The target was the SoxS protein of Paracoccus.

Target sequence: MAAAMMPGAVQAGQTGLNWNRQSLRLMMVSEAGCEFCRAWRAQIAPGFDRSRPGVAAPLFEVDMNGPYPDGLALAGRPRVTPSFILLDRGVETGRIEGYVGARDFYPVLERMMTRAGAAVPRMGA

Starting minibinder sequence: MKKYRLKNQKELEKEIEGKRLVEVKLPKGVVIKAEEEGVEEVEALENGFALVSKKAIFLYNWFMKGIIFVLKDKNQ

In silico complex, binder last:
């Protein structure tokens, strides 16, 4: 994929975004007024980039109504916020729709990544 | 077909016993059709539950208003 990342669609981790340089990315789909998005940003976002899933699949954020980066192949239009879509060089391999709190976020994410065949570094230690 | 607003793990486990999930209707008109999404299991979490498929995990908070589960007896 030679298409450049669209700058206006990314809120975090935008520096260095390049589909050709990183195989796994986690796309967070959000929207204005999303209460569970706000909860995720308060509870998870501060540490996500340093977590093992976050290192394996660096996160970027897109508004549900776009614009979306070029070069994506999604299983379907995002319909729930927040949604977390695992991308392998722009191709969706799995997704989580929703957010139910800090205790379950990483276990659910690891489960989705494992089901998608992604290597997930061990949490902790 | 029955419509439910579930509040905890015990209630979820009791209501789905002997049944299969057909669809979940969410606020804003979103409908998750379990067969089309390939839902394989329903799992209770601390603050909600998950519908788990090969490709996706759908999460719902216990306290969301307007969630409707449509269930059928198994073998129907």
């Amino acid at each position: 994929m030679a298409a450049a990342m669209m700058p206006g669609a990314v809120q975090a981790g935008q520096t260095g975004l390049n589909w050709n340089r990183q195989s796994l990315r986690l796309m967070m789909v959000s929207e204005a007024g999303c209460e569970f998005c706000r909860a995720w940003r308060a509870q998870i976002a501060p540490g996500f980039d340093r977590s093992r899933p976050g290192v394996a699949a660096p996160l970027f954020e897109v508004d549900m109504n776009g614009p979306y980066p070029d070069g994506l192949a999604l299983a379907g239009r995002p319909r729930v916020t927040p949604s977390f879509i695992l991308l392998d060089r722009g191709v969706e391999t799995g997704r989580i729709e929703g957010y139910v709190g800090a205790r379950d976020f990483y276990p659910v994410l690891e489960r989705m990544m494992t089901r998608a065949g992604a290597a997930v570094p061990r949490m902790g230690a | 077909m029955k419509k439910y607003r579930l509040k905890n793990q015990k209630e979820l486990e009791k209501e789905i016993e002997g049944k299969r999930l057909v669809e979940v209707k969410l606020p804003k008109g979103v409908v998750i059709k379990a067969e089309e999404e390939g839902v394989e299991e329903v799992e209770a979490l601390e603050n909600g539950f998950a519908l788990v498929s090969k490709k996706a995990i759908f999460l719902y908070n216990w306290f969301m208003k307007g969630i409707i589960f449509v269930l059928k007896d198994k073998n129907q």

All structures and binding outcomes described here were predicted by computation, and none was measured in an experiment.

## Val52Asp

The binder mutation Val52Asp made predicted affinity far lower than that of the starting sequence. Val52, on strand 5, had rested against target Arg111 and Arg115. Although aspartate might seem a good partner for two arginines, the variant could not be placed reliably on the target. The valine probably covered the nonpolar stems of these side chains, a setting in which a carboxylate would be costly to bury.

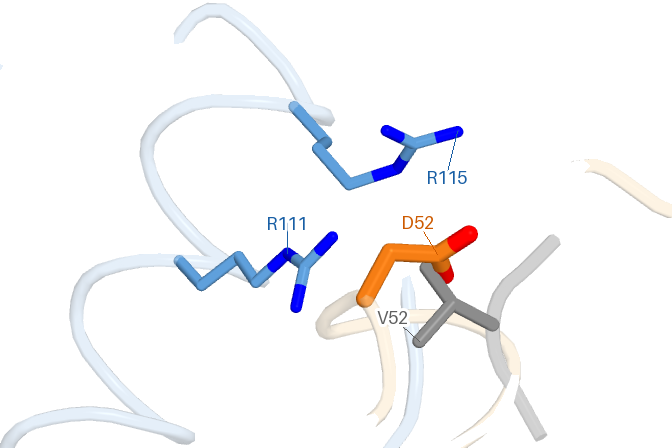
Val52Asp overlaid on the parent pose beside target Arg111 and Arg115, with the old side chain in gray, the new one in orange and target residues in blue. The close-ups each come from a single predicted structure, whose polar contacts are dashed; the discussion ignores those that don't recur across predictions.

## Ala56Trp

With Ala56Trp, on strand 6, the design was much less likely to bind, by the model. Alanine had only grazed target Arg95, and tryptophan left no dependable bound structure. The bulky indole may have kept the strand from approaching the target.

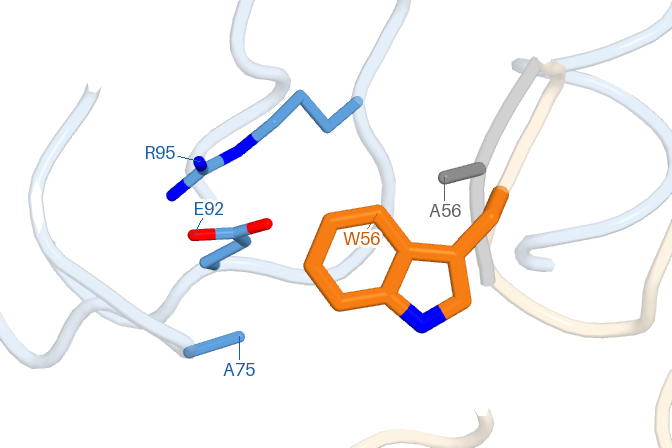
Ala56Trp with target Ala75, Glu92 and Arg95.

## Asn47Val

Predicted affinity was also far lower for the loop mutation Asn47Val, so the starting design remained the parent sequence. The asparagine had formed a hydrogen bond to the backbone of target Val100, which a valine side chain cannot do. No convincing complex emerged, suggesting that this parent relied on the bond to locate the loop.

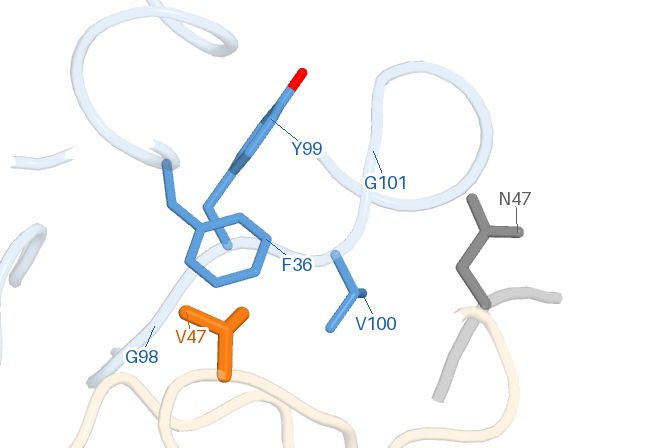
Asn47Val overlaid on the parent pose, with target Phe36 and Gly98 to Gly101.

## Ser53Ala and Leu59Ala

Together, Ser53Ala and Leu59Ala gave higher predicted affinity, and both entered the parent sequence. Loop residue 53 kept its backbone hydrogen bond to target Arg115. On strand 6, Leu59 had lain against target Ile96, Gly98, Val100 and Val108. Alanine gave up this packing but retained the backbone hydrogen bond with target Glu97 and added one with Tyr99.

Nearby, binder Tyr60 met target Gly98, and binder Asn61 replaced Asn47 in bonding to the backbone of target Val100. Asn47 instead made a backbone hydrogen bond to target Asp104, whose negative charge no longer lay close to binder Glu46. A smaller residue at position 59 plausibly let the strand settle closer, although neither mutation was tested alone.

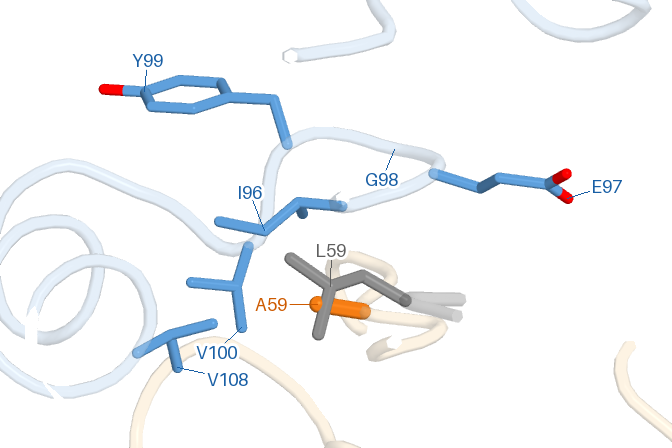
Leu59Ala with target Ile96 to Val100 and Val108.

## Ala50Ile

Ala50Ile, on strand 5, made the design more likely to bind, by the model, and was carried forward. Whereas alanine had made no consistent contact, isoleucine lightly touched Val108 and Arg111 on a target helix. The added nonpolar bulk may have filled a gap there, outweighing the loss of the backbone hydrogen bond between binder Asn47 and target Asp104.

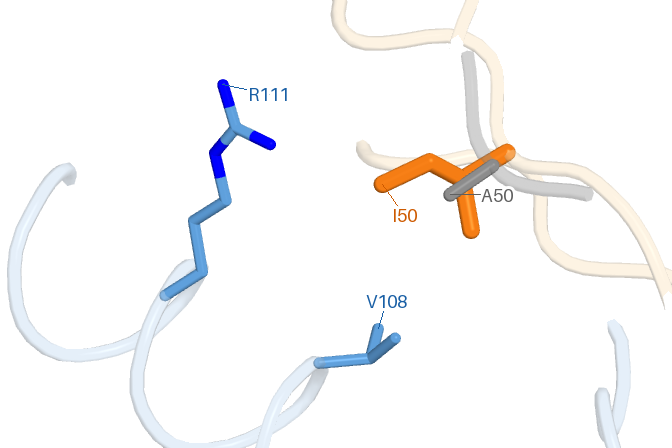
Ala50Ile with target Val108 and Arg111.

## Gly48Gln

The Gly48Gln variant had far lower predicted affinity than the new parent sequence. Gly48, on strand 5, had just brushed target Val100, and with glutamine the binder found no well-defined position. There may have been no room for the side chain, or the backbone may have needed a conformation that favors glycine.

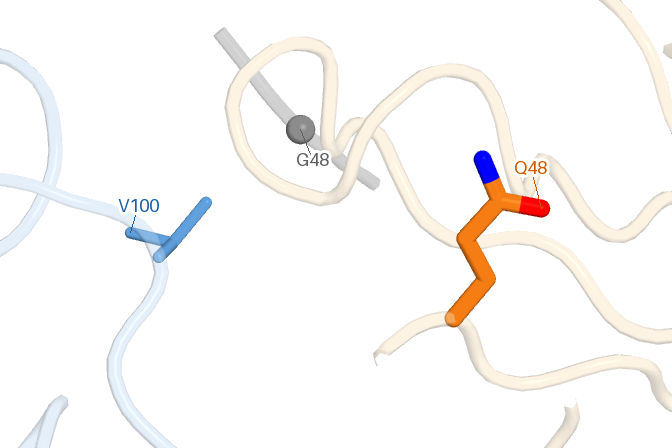
Gly48Gln overlaid on the parent pose beside target Val100.

## Glu46Ala

Truncating a loop glutamate with Glu46Ala lowered predicted affinity sharply. Glu46 had formed a salt bridge with target Arg103, and the alanine variant yielded no reliable complex. That charge pair appeared to be an important anchor for the loop.

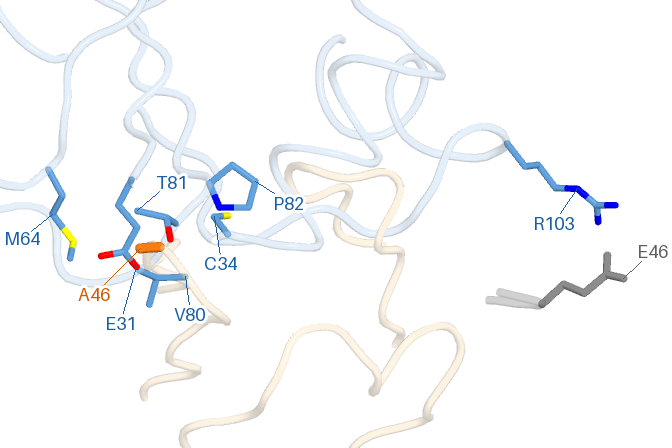
Glu46Ala overlaid on the parent pose, with target residues including Glu31, Val80 and Arg103.

## Ile32Arg and Gly48Met

A variant combining Ile32Arg and Gly48Met was much less likely to bind, by the model. Ile32, on strand 3, had made marginal contact with target Arg79, as had Gly48 with target Val100, and the new binding arrangement was uncertain. Repulsion between the two arginines was possible, but the Gly48Gln result suggested that losing the glycine could have been enough.

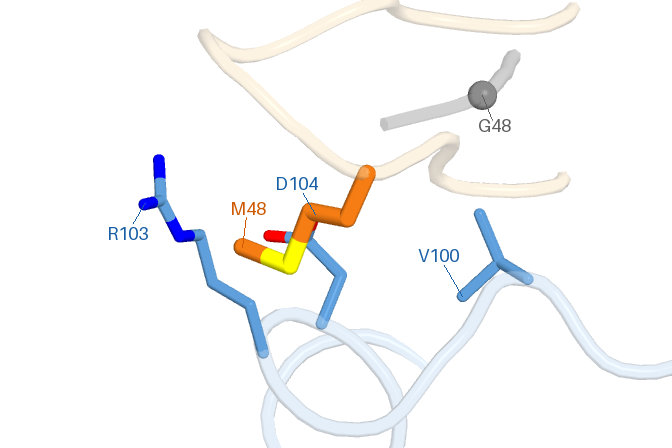
Gly48Met overlaid on the parent pose, with target Val100, Arg103 and Asp104.

## Ala56Glu and Met64Phe

Pairing Ala56Glu with Met64Phe left predicted affinity far lower. Glu56 leaned on target Arg95, as alanine did in this parent, but brought its negative charge close to target Glu97. Loop residue 64 stayed against target Phe36, where binder Phe63 now joined it. Repulsion or crowding at position 56 seemed the likelier cause, though an effect of Phe64 could not be excluded.

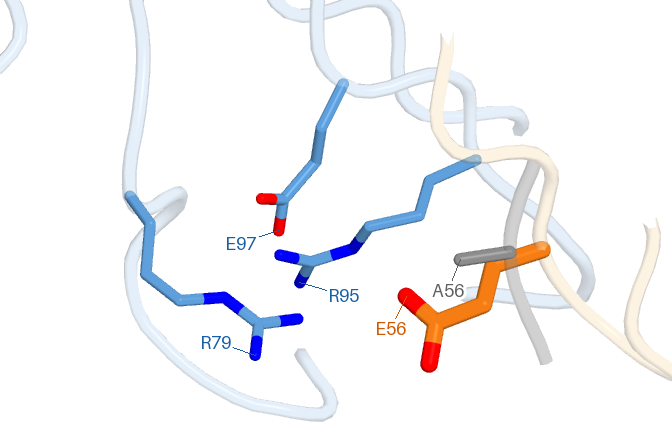
Ala56Glu with target Arg79, Arg95 and Glu97.

## Glu37Gln and Ala56Val

For Glu37Gln with Ala56Val, predicted affinity was lower. The binder loop carrying residue 37 lost its salt bridge to target Arg79, while Val56 preserved the contact with target Arg95. Either the missing charge or the branched side chain on strand 6 could have been responsible, and this variant alone did not separate them.

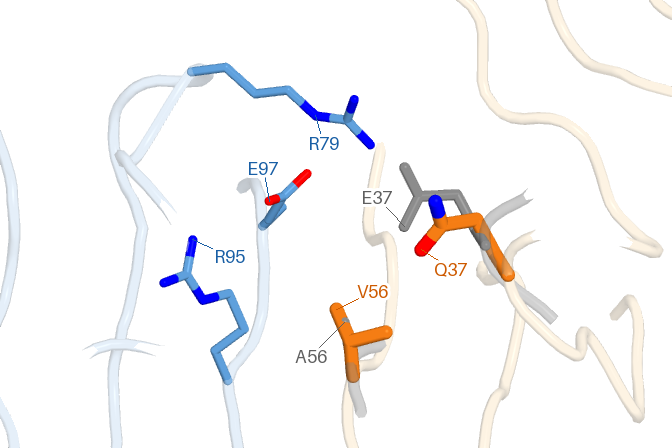
Ala56Val and Glu37Gln with target Arg79, Arg95 and Glu97.

## Ile57Tyr

Ile57Tyr, on strand 6, made binding less likely, by the model. Isoleucine had paired its backbone with target Arg95 and Glu97 while its side chain nestled among Val108, Arg111 and Met112. Tyrosine kept these interactions and also reached target Ile96 and Arg115, and binder Val30 met target Val80. However, binder Glu41 lost its salt bridge to Arg111, and binder Val52 its packing against Arg115. The larger ring probably displaced the two target arginines from their other partners.

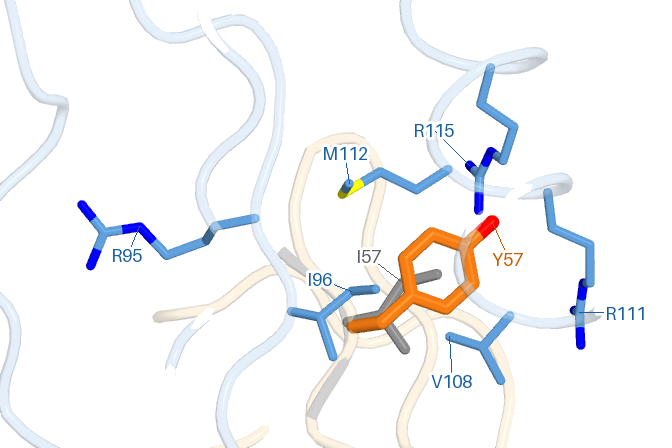
Ile57Tyr with target Arg95, Ile96, Val108, Arg111, Met112 and Arg115.

## Phe63Lys

The loop mutation Phe63Lys raised predicted affinity and became part of the parent sequence. Both side chains only skimmed target Phe36, so the contacts did not explain the gain.

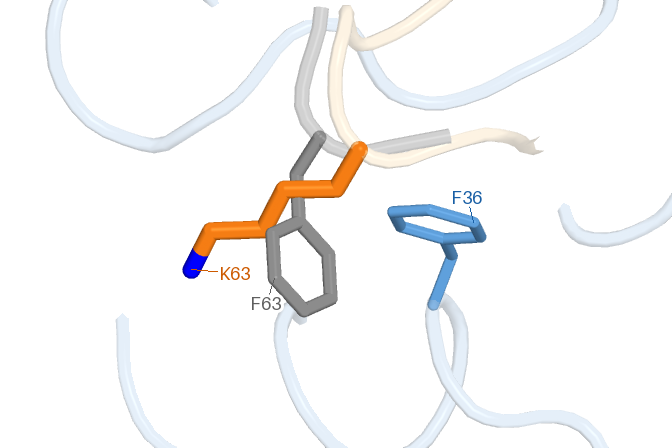
Phe63Lys with target Phe36.

## Glu37Trp and Glu40Trp

Introducing Glu37Trp and Glu40Trp together lowered predicted affinity. Binder Glu37 and Glu40, the latter on strand 4, had formed salt bridges with target Arg79 and Arg115, respectively. Each tryptophan lay against the same arginine, and binder Val52 again lost its packing against Arg115. Aromatic contact apparently did not compensate for what the pair gave up.

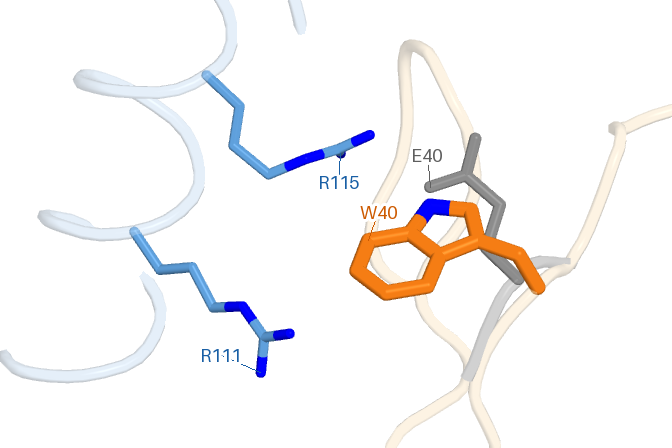
Glu40Trp with target Arg111 and Arg115.

## Glu37Ala

On its own, Glu37Ala left predicted affinity essentially unchanged, and it was not retained. The salt bridge with target Arg79 disappeared with nothing in its place, implying that it contributed little. By inference, Ala56Val and Glu40Trp were the more probable liabilities in the two double variants that had altered position 37.

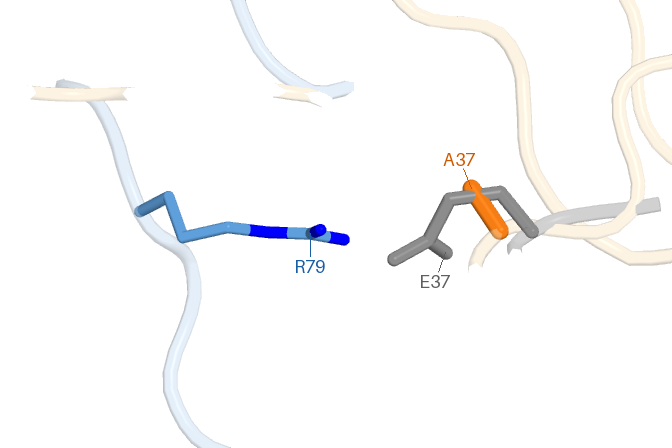
Glu37Ala with target Arg79.

## Lys55Trp and Ala59Tyr

With Lys55Trp and Ala59Tyr, the design became far less likely to bind, by the model. Loop residue Lys55 had shared a backbone hydrogen bond with target Arg95, and Ala59 had paired similarly with target Glu97 and Tyr99. No trustworthy complex was obtained. A large ring at either site could have obstructed this pairing.

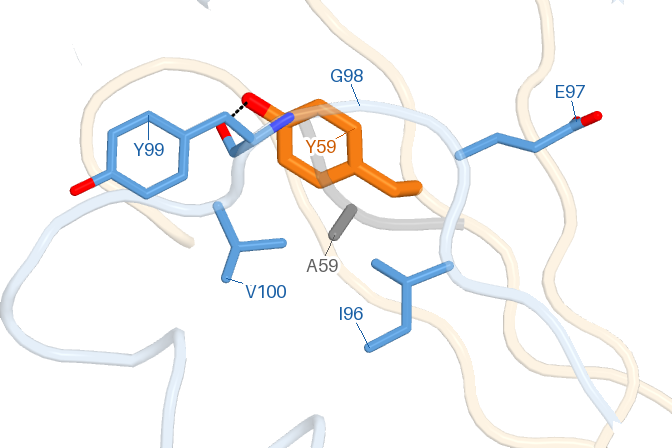
Ala59Tyr with target Ile96 to Val100.

## Ala59Ile and Ile67Ser

The combination of Ala59Ile and Ile67Ser had lower predicted affinity than the parent sequence. Ile59 gained packing against target Gly98 and Val100 and stayed bonded to Glu97, but its backbone bond with Tyr99 was lost, as was the bond from binder Asn61 to target Val100. Binder loop residue 67 had no lasting target contact in either form. This partial reversal of the changes seen with Leu59Ala pointed to bulk at position 59, without ruling out an indirect effect of Ser67.

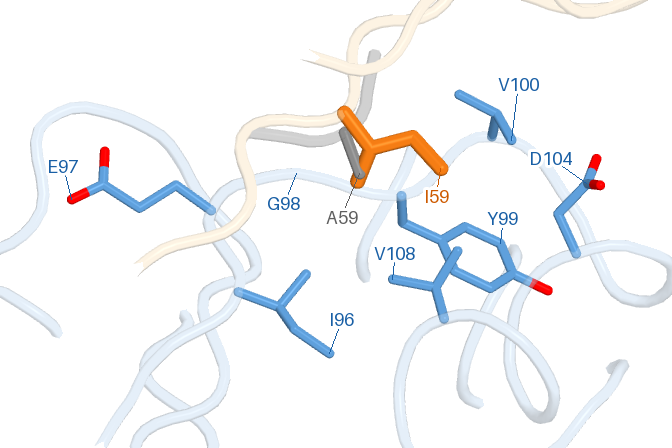
Ala59Ile with target Ile96 to Val100, Asp104 and Val108.

## Asn47Phe

The Asn47Phe variant was about as likely to bind as the parent sequence, by the model, and asparagine was kept. By this stage Asn47 made only glancing contact with target Val100 and Arg103, and phenylalanine settled against Arg103 without evident benefit. The contrast with Asn47Val may have reflected the different parent, in which binder Asn61 had taken over the hydrogen bond to Val100.

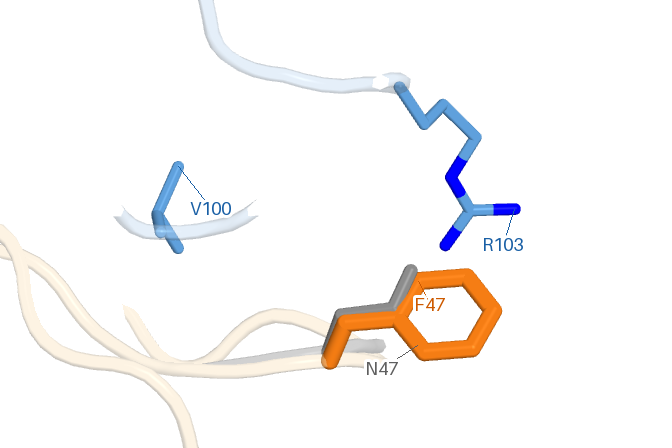
Asn47Phe with target Val100 and Arg103.

## Lys63Trp

Lys63Trp gave lower predicted affinity. Tryptophan pressed against target Phe36, which lysine had scarcely reached, but binder Asn61 lost its packing against target Val100. Since lysine outranked both aromatic residues, this loop position seemed better suited to a flexible, polar side chain.

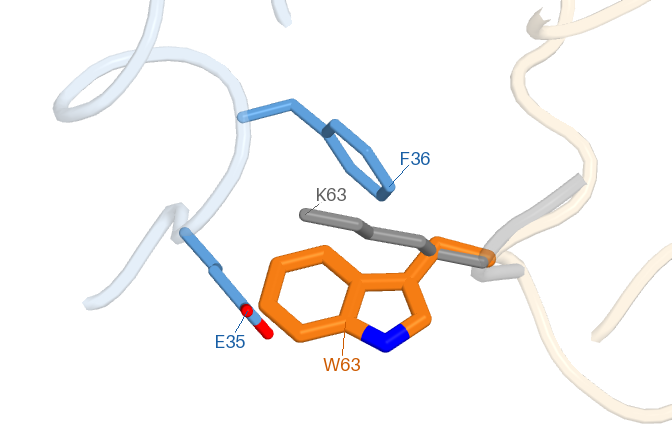
Lys63Trp with target Glu35 and Phe36.

## The resulting design and the target's preferences

The best design carried Ala50Ile, Ser53Ala, Leu59Ala and Phe63Lys. Its interface was modelled with confidence, and its predicted affinity was far higher than that of the starting sequence.

Final sequence: MKKYRLKNQKELEKEIEGKRLVEVKLPKGVVIKAEEEGVEEVEALENGFILVAKKAIFAYNWKMKGIIFVLKDKNQ

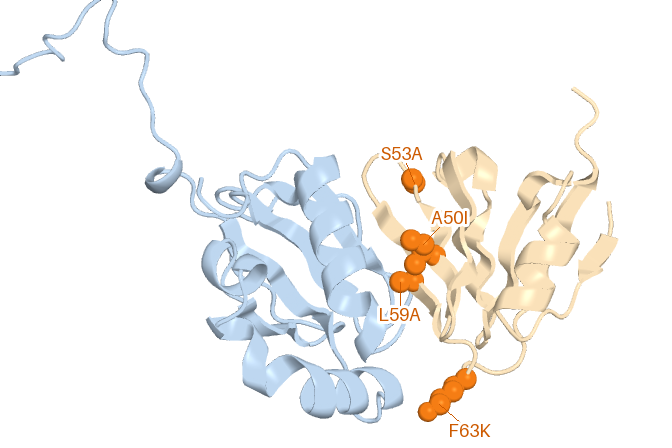
The final complex, with the target in pale blue, the binder in pale orange and side chains that differ from the start as orange spheres.

The predictions favored a binder whose backbone, at residues 55, 57 and 59, paired with target Arg95, Glu97 and Tyr99, followed by a hydrogen bond from Asn61 to target Val100. This close approach appeared to call for small residues, namely glycine at binder position 48 and alanine at 56 and 59, although position 59 was only varied alongside other mutations. Against the target helix bearing Val108, Arg111, Met112 and Arg115, the preferred side chains were aliphatic and of moderate size, as in binder Ile50, Val52 and Ile57.

Around this core, binder glutamates met target arginines. The evidence was strongest for Glu46 with Arg103 and indirect for Glu40 with Arg115. Glu41 and Glu43 paired with Arg111 but were never mutated, and the bridge from Glu37 to Arg79 was dispensable. Lysine was preferred to aromatic residues at binder position 63. The predictions argued against aspartate at position 52, an acidic residue beside target Glu97, and larger side chains that gained packing at the expense of backbone hydrogen bonds or neighboring salt bridges.